Designing a nanobody against a HicB family antitoxin

The target was a HicB family antitoxin, the protein that neutralizes its partner toxin in a type II toxin-antitoxin system. The site of interest ran along a helix and the neighboring strand and loop, where hydrophobic and acidic side chains lay close together.

The target sequence was: MNDIVRRYTYRIQWSDEDGEYVATVLEFSGLSWLASNELEALQGLHMVVEETVKDLQEDGERVPTPINDKHYSGKFMLRITPEEHRRLALAAAEQHVSINRYAEMKLAEA

The binder was a nanobody of 114 residues, which started as: QVQLVESGGGLVQVGGSLRLSCVVSGSISNFIRAGWYRQAPGKRREMVADISQIGKTKYAGSVKGRFTISRDNAKKTSYLQMNNVKPEDTGVYYCRLEAMGEYWGQGTQVTVSS

Numbering ran sequentially along each chain, without an antibody numbering scheme. On the target, the helical part of the site stretched from E40 to D59, with L31, S32, W33 and L34 alongside. All structures and outcomes came from computation, and none from experiment. Each design was built on the current lead and compared with it. At first that lead was the starting nanobody, which could not be placed on the target with confidence.

The first design made the substitution M100->W in CDR3, and predicted binding was about the same. The tryptophan did find a position against target E40, Q43, G44 and M47, but those contacts brought no clear advantage, and it was not kept.

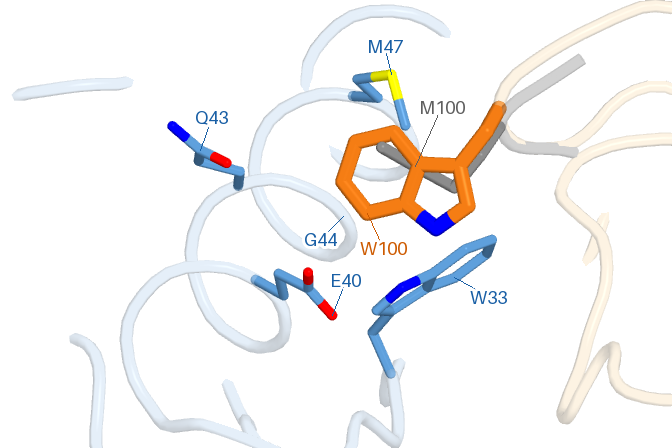
Binder M100->W is shown with target W33, E40, Q43, G44 and M47, with the old side chain gray, the new one orange and target residues blue. These views use one predicted model apiece and draw its polar contacts as dashes; only those that persist from model to model count as bonds in the text.

N30->F, in CDR1, was predicted to weaken binding. A small polar amide became a large aromatic ring, but neither version gave a reliable complex, so no contact could explain the loss.

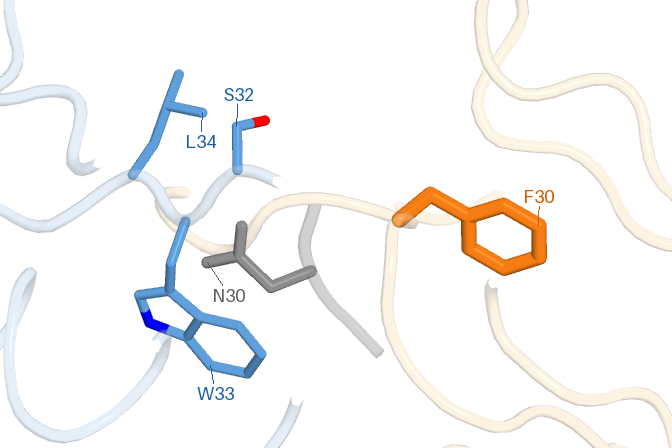
Binder N30->F is shown with target S32, W33 and L34.

The design N30->L + S52->K + Q53->W underperformed in silico. It put a hydrophobic side chain in CDR1, and a positive charge and a bulky ring in CDR2. Its placement remained uncertain, and the three effects could not be separated.

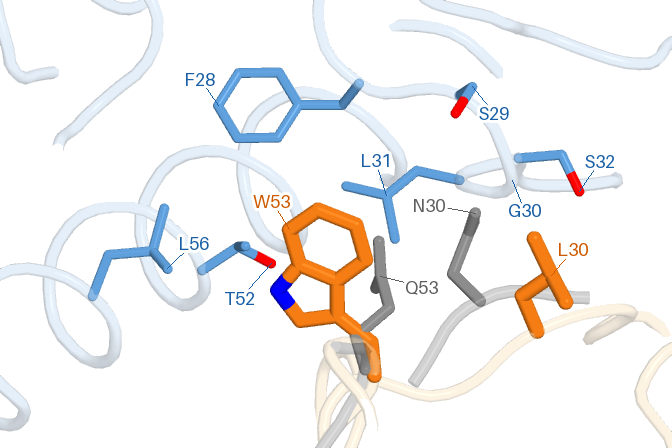
Binder Q53->W + N30->L is shown near target L31, S32 and T52, with the old binder laid onto the new pose.

With E98->K in CDR3, predicted binding hardly changed. A switch from negative to positive charge might have suited an acidic site, but here the lysine only grazed target M47 and formed no salt bridge. The starting nanobody remained the current lead.

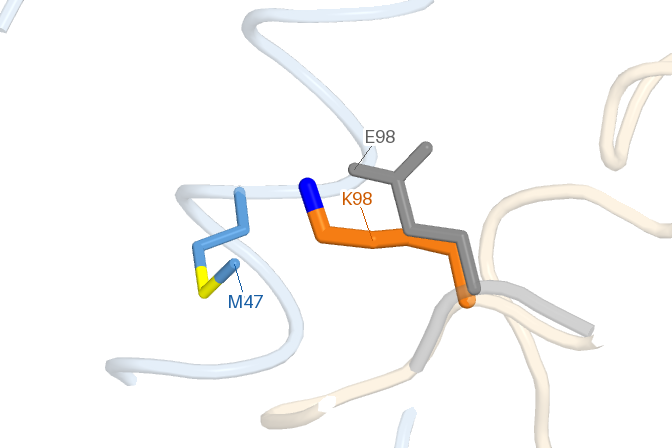
Binder E98->K is shown with target M47.

Q53->E + G101->E gave a predicted loss. Adding acids to CDR2 and CDR3 may have been unfavorable near an already acidic surface, although there was no dependable structure to confirm that.

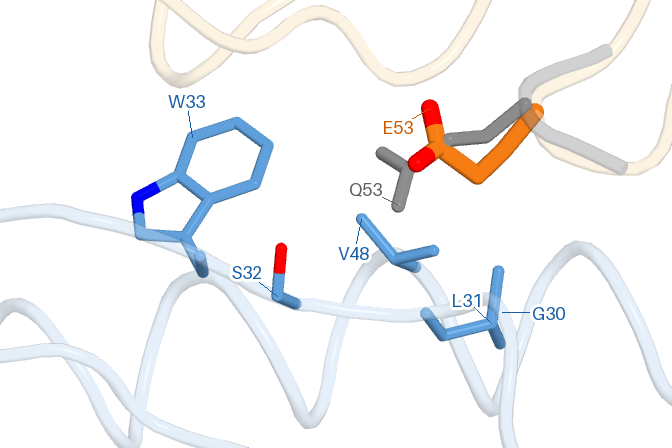
Binder Q53->E is shown with target L31, S32, W33 and V48.

N30->P + I32->Y, both in CDR1, was predicted to bind worse. Proline restricted the backbone and tyrosine added bulk, but with the binding mode unresolved, the cause stayed unknown.

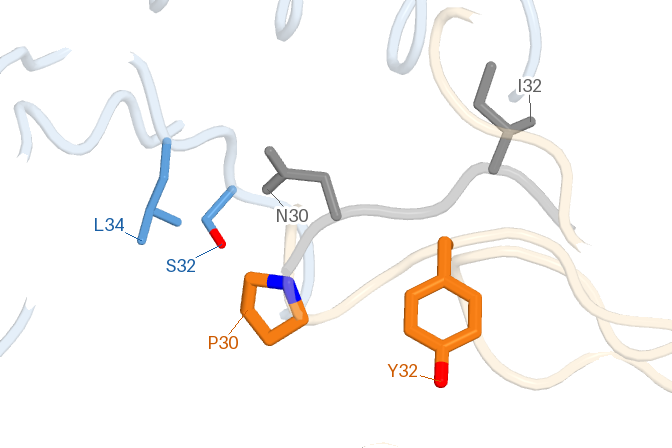
Binder I32->Y + N30->P is shown with target S32 and L34, with the old binder laid onto the new pose.

For F31->Q + R33->S + K58->Y, predicted binding was weaker. The design removed an aromatic ring from CDR1 and a positive charge from each of CDR1 and CDR2. Less attraction to the target's acids was one possible reason, though no contacts could be trusted.

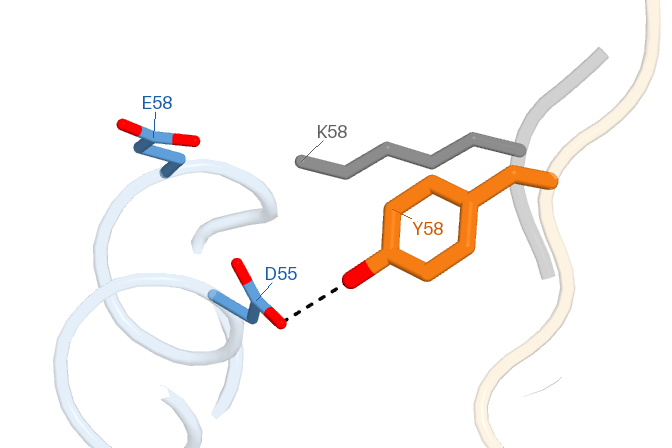
Binder K58->Y is shown with target D55 and E58.

N30->R + F31->Y + K58->L underperformed the current lead in silico. CDR1 gained a positive charge and a hydroxyl while CDR2 lost a lysine. Again there was no well-defined complex to explain the result.

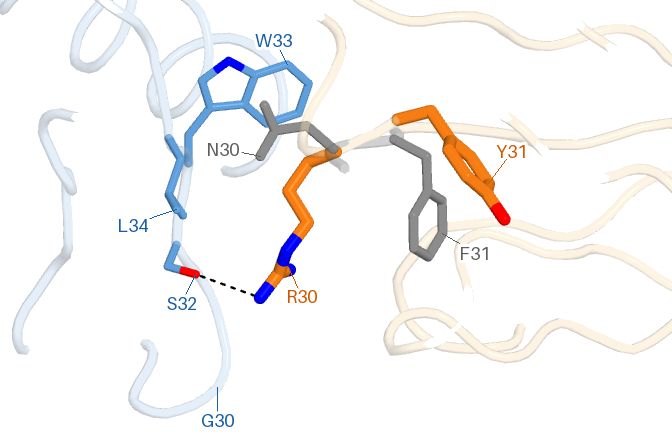
Binder N30->R + F31->Y is shown with target G30, S32, W33 and L34.

Q53->F, in CDR2, left predicted binding essentially level. The ring settled against target L31, W33 and V48, a chemically reasonable hydrophobic setting, yet that was not enough to displace the starting nanobody.

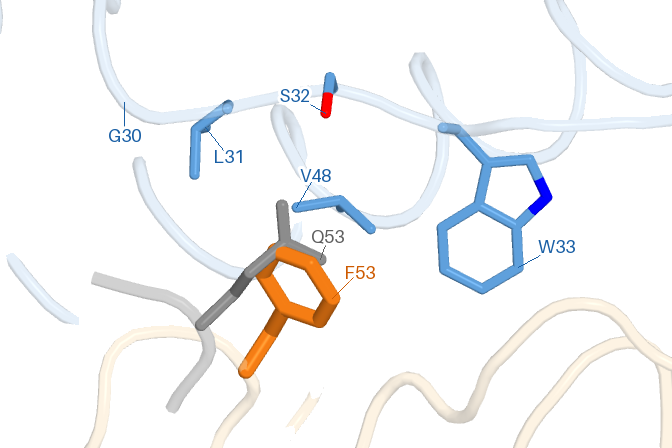
Binder Q53->F is shown with target L31, W33 and V48.

S52->I, in CDR2, produced a large predicted gain. Where the serine version had no settled placement, the isoleucine rested against T52 and D55 on the target helix. Its branched hydrocarbon probably covered the threonine's methyl group and the nonpolar part of the aspartate better than a small hydroxyl side chain could. As the only substitution, it earned the credit, and this design became the current lead.

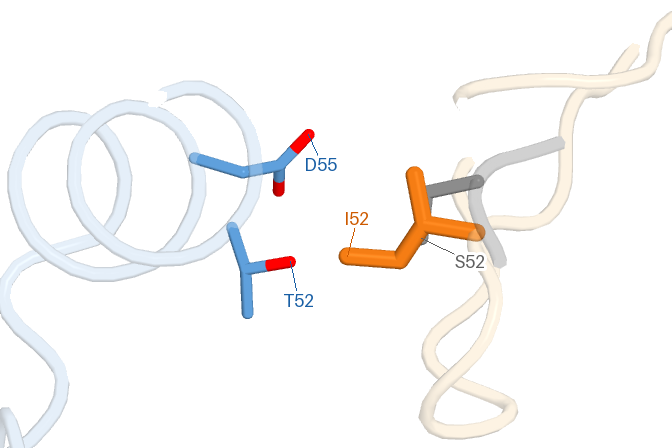
Binder S52->I is shown with target T52 and D55.

On that background, I32->V + K58->R made little difference to predicted binding. In CDR1, valine kept isoleucine's contacts with target W33, M47 and E51 and added V48. In CDR2, lysine had formed salt bridges with target D55, E58 and D59, whereas arginine only brushed D55. The effects may have offset each other, or those bridges may have contributed little. Neither substitution was carried forward.

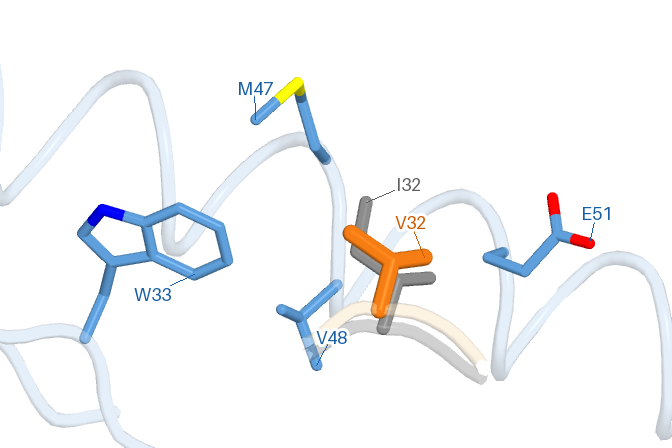
Binder I32->V is shown with target W33, M47, V48 and E51.

R33->E, in CDR1, was predicted to weaken binding. The arginine had formed salt bridges with target E51 and D55. Glutamate held no consistent contact, and binder K58 also lost its bridge to target E58. The likely lesson was that position 33 needed a positive charge to face this acidic stretch of helix.

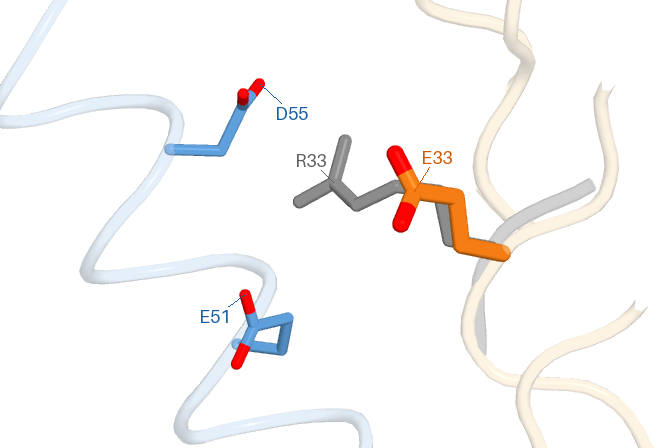
Binder R33->E is shown with target E51 and D55.

F31->W + I54->L outperformed the current lead in silico. At position 31 in CDR1, either ring made only glancing contact with target W33 and V48. At position 54 in CDR2, isoleucine had lain against target L31 and T52, while leucine lay against T52 and L56. The different branching may have fitted better, but these modest shifts did not show which substitution mattered. Both went into the new lead, alongside I52.

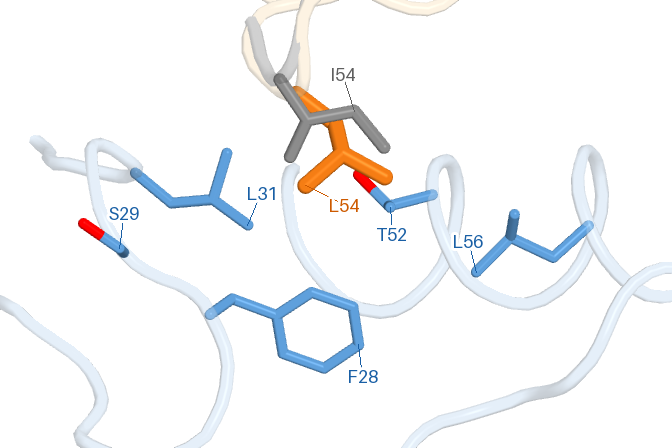
Binder I54->L is shown with target L31, T52 and L56.

N30->F was then tried on this lead, and predicted binding was far weaker. The asparagine had sat against target W33 and hydrogen-bonded to the backbone of target L34. With phenylalanine, the nanobody could no longer be placed reliably. The ring had no side-chain group to make that bond and was probably too large for the space beside the strand, which would also fit its earlier loss.

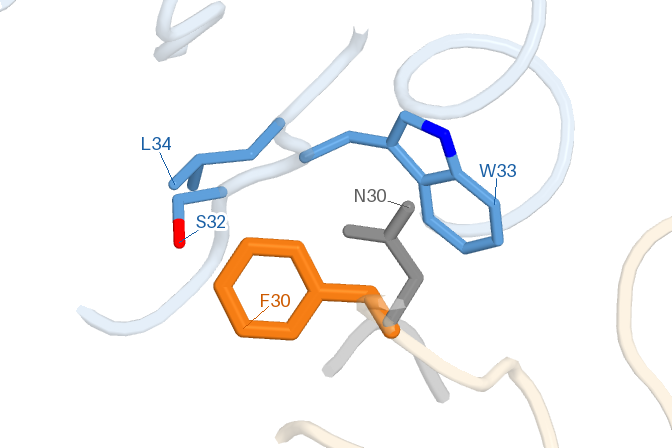
Binder N30->F is shown with target S32, W33 and L34.

L54->I + M100->F was predicted to bind worse. Isoleucine at 54 retained target T52 and L56 and added L31, while phenylalanine at 100 met target W33 and M47, just as methionine had. The contacts therefore did not explain the loss. It was consistent with a preference for leucine at 54, but that substitution had not been isolated.

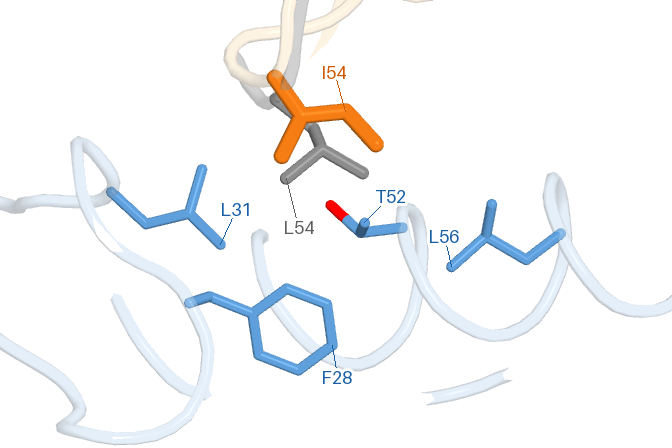
Binder L54->I is shown with target F28, L31, T52 and L56.

Q53->I + L54->S brought a large predicted loss, and the defined binding mode disappeared. Binder Q53 had touched target L31 and V48 while hydrogen-bonding to the backbone of target S32, and binder L54 had covered target T52 and L56. Isoleucine could not supply a side-chain hydrogen bond, and serine offered little hydrophobic surface, so either or both may have loosened CDR2.

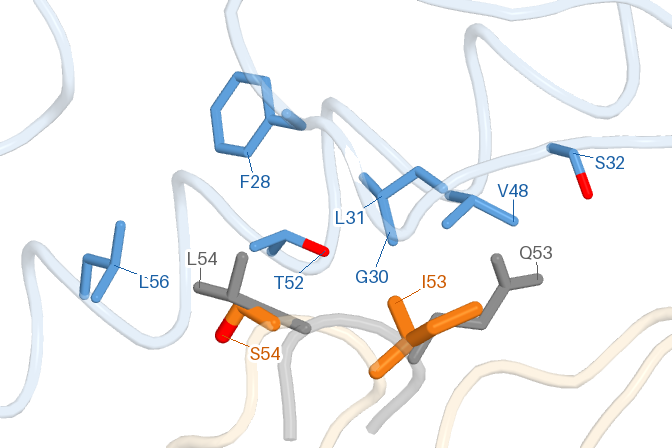
Binder Q53->I + L54->S is shown with target L31, S32, V48, T52 and L56.

N30->S + E98->K + M100->W was predicted to strengthen binding. Serine preserved asparagine's contact with target W33 and its hydrogen bond to the L34 backbone. Binder E98 had been close to the like charge of target E51, and lysine turned that into a salt bridge. Tryptophan kept methionine's contacts with target W33 and M47 and spread along the helix to E40, Q43 and G44.

The surrounding interface adjusted too. Binder S29 gained a hydrogen bond to target E20, binder I52 shifted from target D55 to E51, and binder L54 shifted from target L56 to L31. Binder K56 stopped packing against target E61, though the two were paired by a salt bridge. Better charge pairing and broader packing were plausible sources of the gain, but no one substitution could claim it. E98->K and M100->W had each been neutral in the starting nanobody, so they may have needed each other or an already anchored interface. All three substitutions entered the current lead.

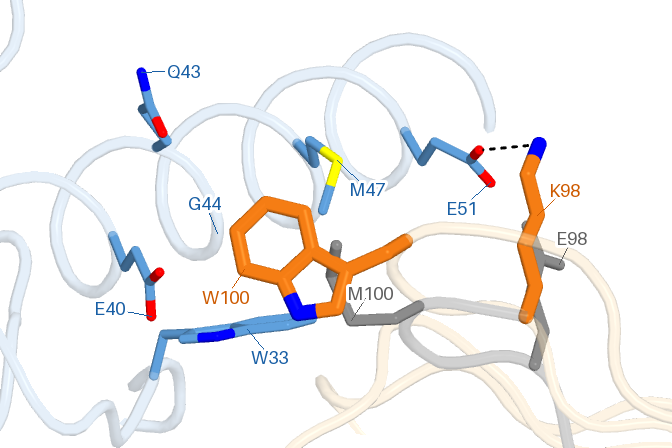
Binder M100->W + E98->K is shown with target W33, E40, Q43, G44, M47 and E51.

S29->I + L54->F was predicted to bind far worse, and the nanobody took up a different orientation. Position 29 in CDR1 gave up its hydrogen bond to target E20 and lay against target F28, L56 and P64. Position 54 left target L31 and T52 for W33. The added hydrophobic surface may have encouraged a competing arrangement, or the larger side chains may not have fitted the old one.

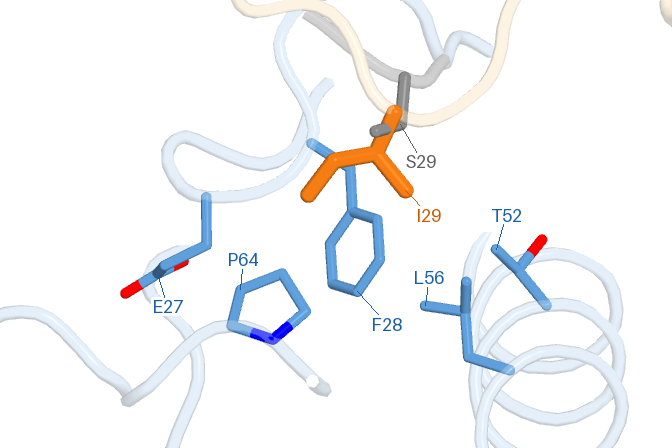
Binder S29->I is shown with target F28, L56 and P64, with the old binder laid onto the new pose.

With S29->Y alone, predicted binding was weaker. Serine's hydrogen bond to target E20 gave way to a marginal touch, and binder I52 slipped from target E51 back to D55. Tyrosine also carried a hydroxyl, but presumably held it too far from the backbone to make the same bond.

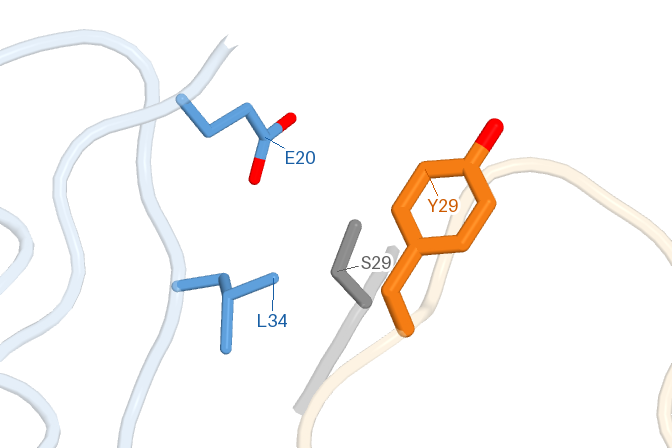
Binder S29->Y is shown with target E20 and L34.

The best design overall therefore carried N30->S + F31->W + S52->I + I54->L + E98->K + M100->W. Its predicted binding was far stronger than that of the starting nanobody, and its interface was modelled with confidence.

Its sequence was: QVQLVESGGGLVQVGGSLRLSCVVSGSISSWIRAGWYRQAPGKRREMVADIIQLGKTKYAGSVKGRFTISRDNAKKTSYLQMNNVKPEDTGVYYCRLKAWGEYWGQGTQVTVSS

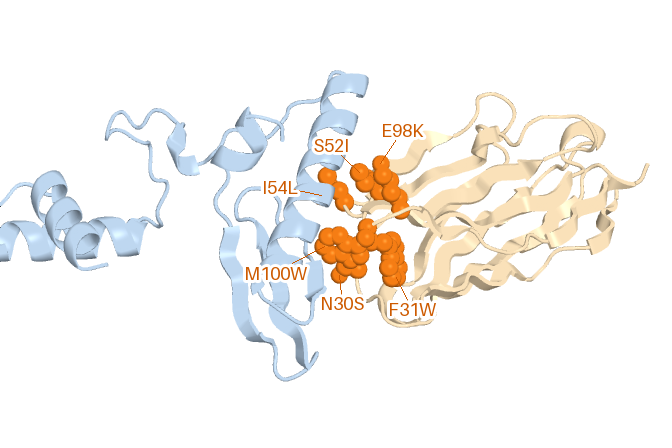
The whole final complex is shown with the target pale blue, the binder pale orange and the side chains that differ from the start as orange spheres.

Taken together, the predictions favored a binder that laid hydrophobic side chains along the target helix. Isoleucine at binder position 52, against target T52, had the clearest support. Binder L54 beside target L31 and T52, and binder W100 across target W33 and the helix from E40 to M47, were favored as parts of combinations. Binder I32 covered target W33, M47 and V48. The acidic part of the site was best met with positive charges: binder R33 at target E51 and D55, binder K98 at E51, binder K58 at D55, and binder K56 at D59 and E61.

Along the strands and adjoining loop, the predictions favored polar side chains able to hydrogen-bond: binder S29 to target E20, serine or asparagine at 30 to the target L34 backbone, and binder Q53 to the target S32 backbone, although phenylalanine at 53 had been neutral in the starting nanobody. They argued against bulky residues at binder positions 29 and 30, against an acid at 33, and against removing the polar group at 53 together with the hydrophobic side chain at 54.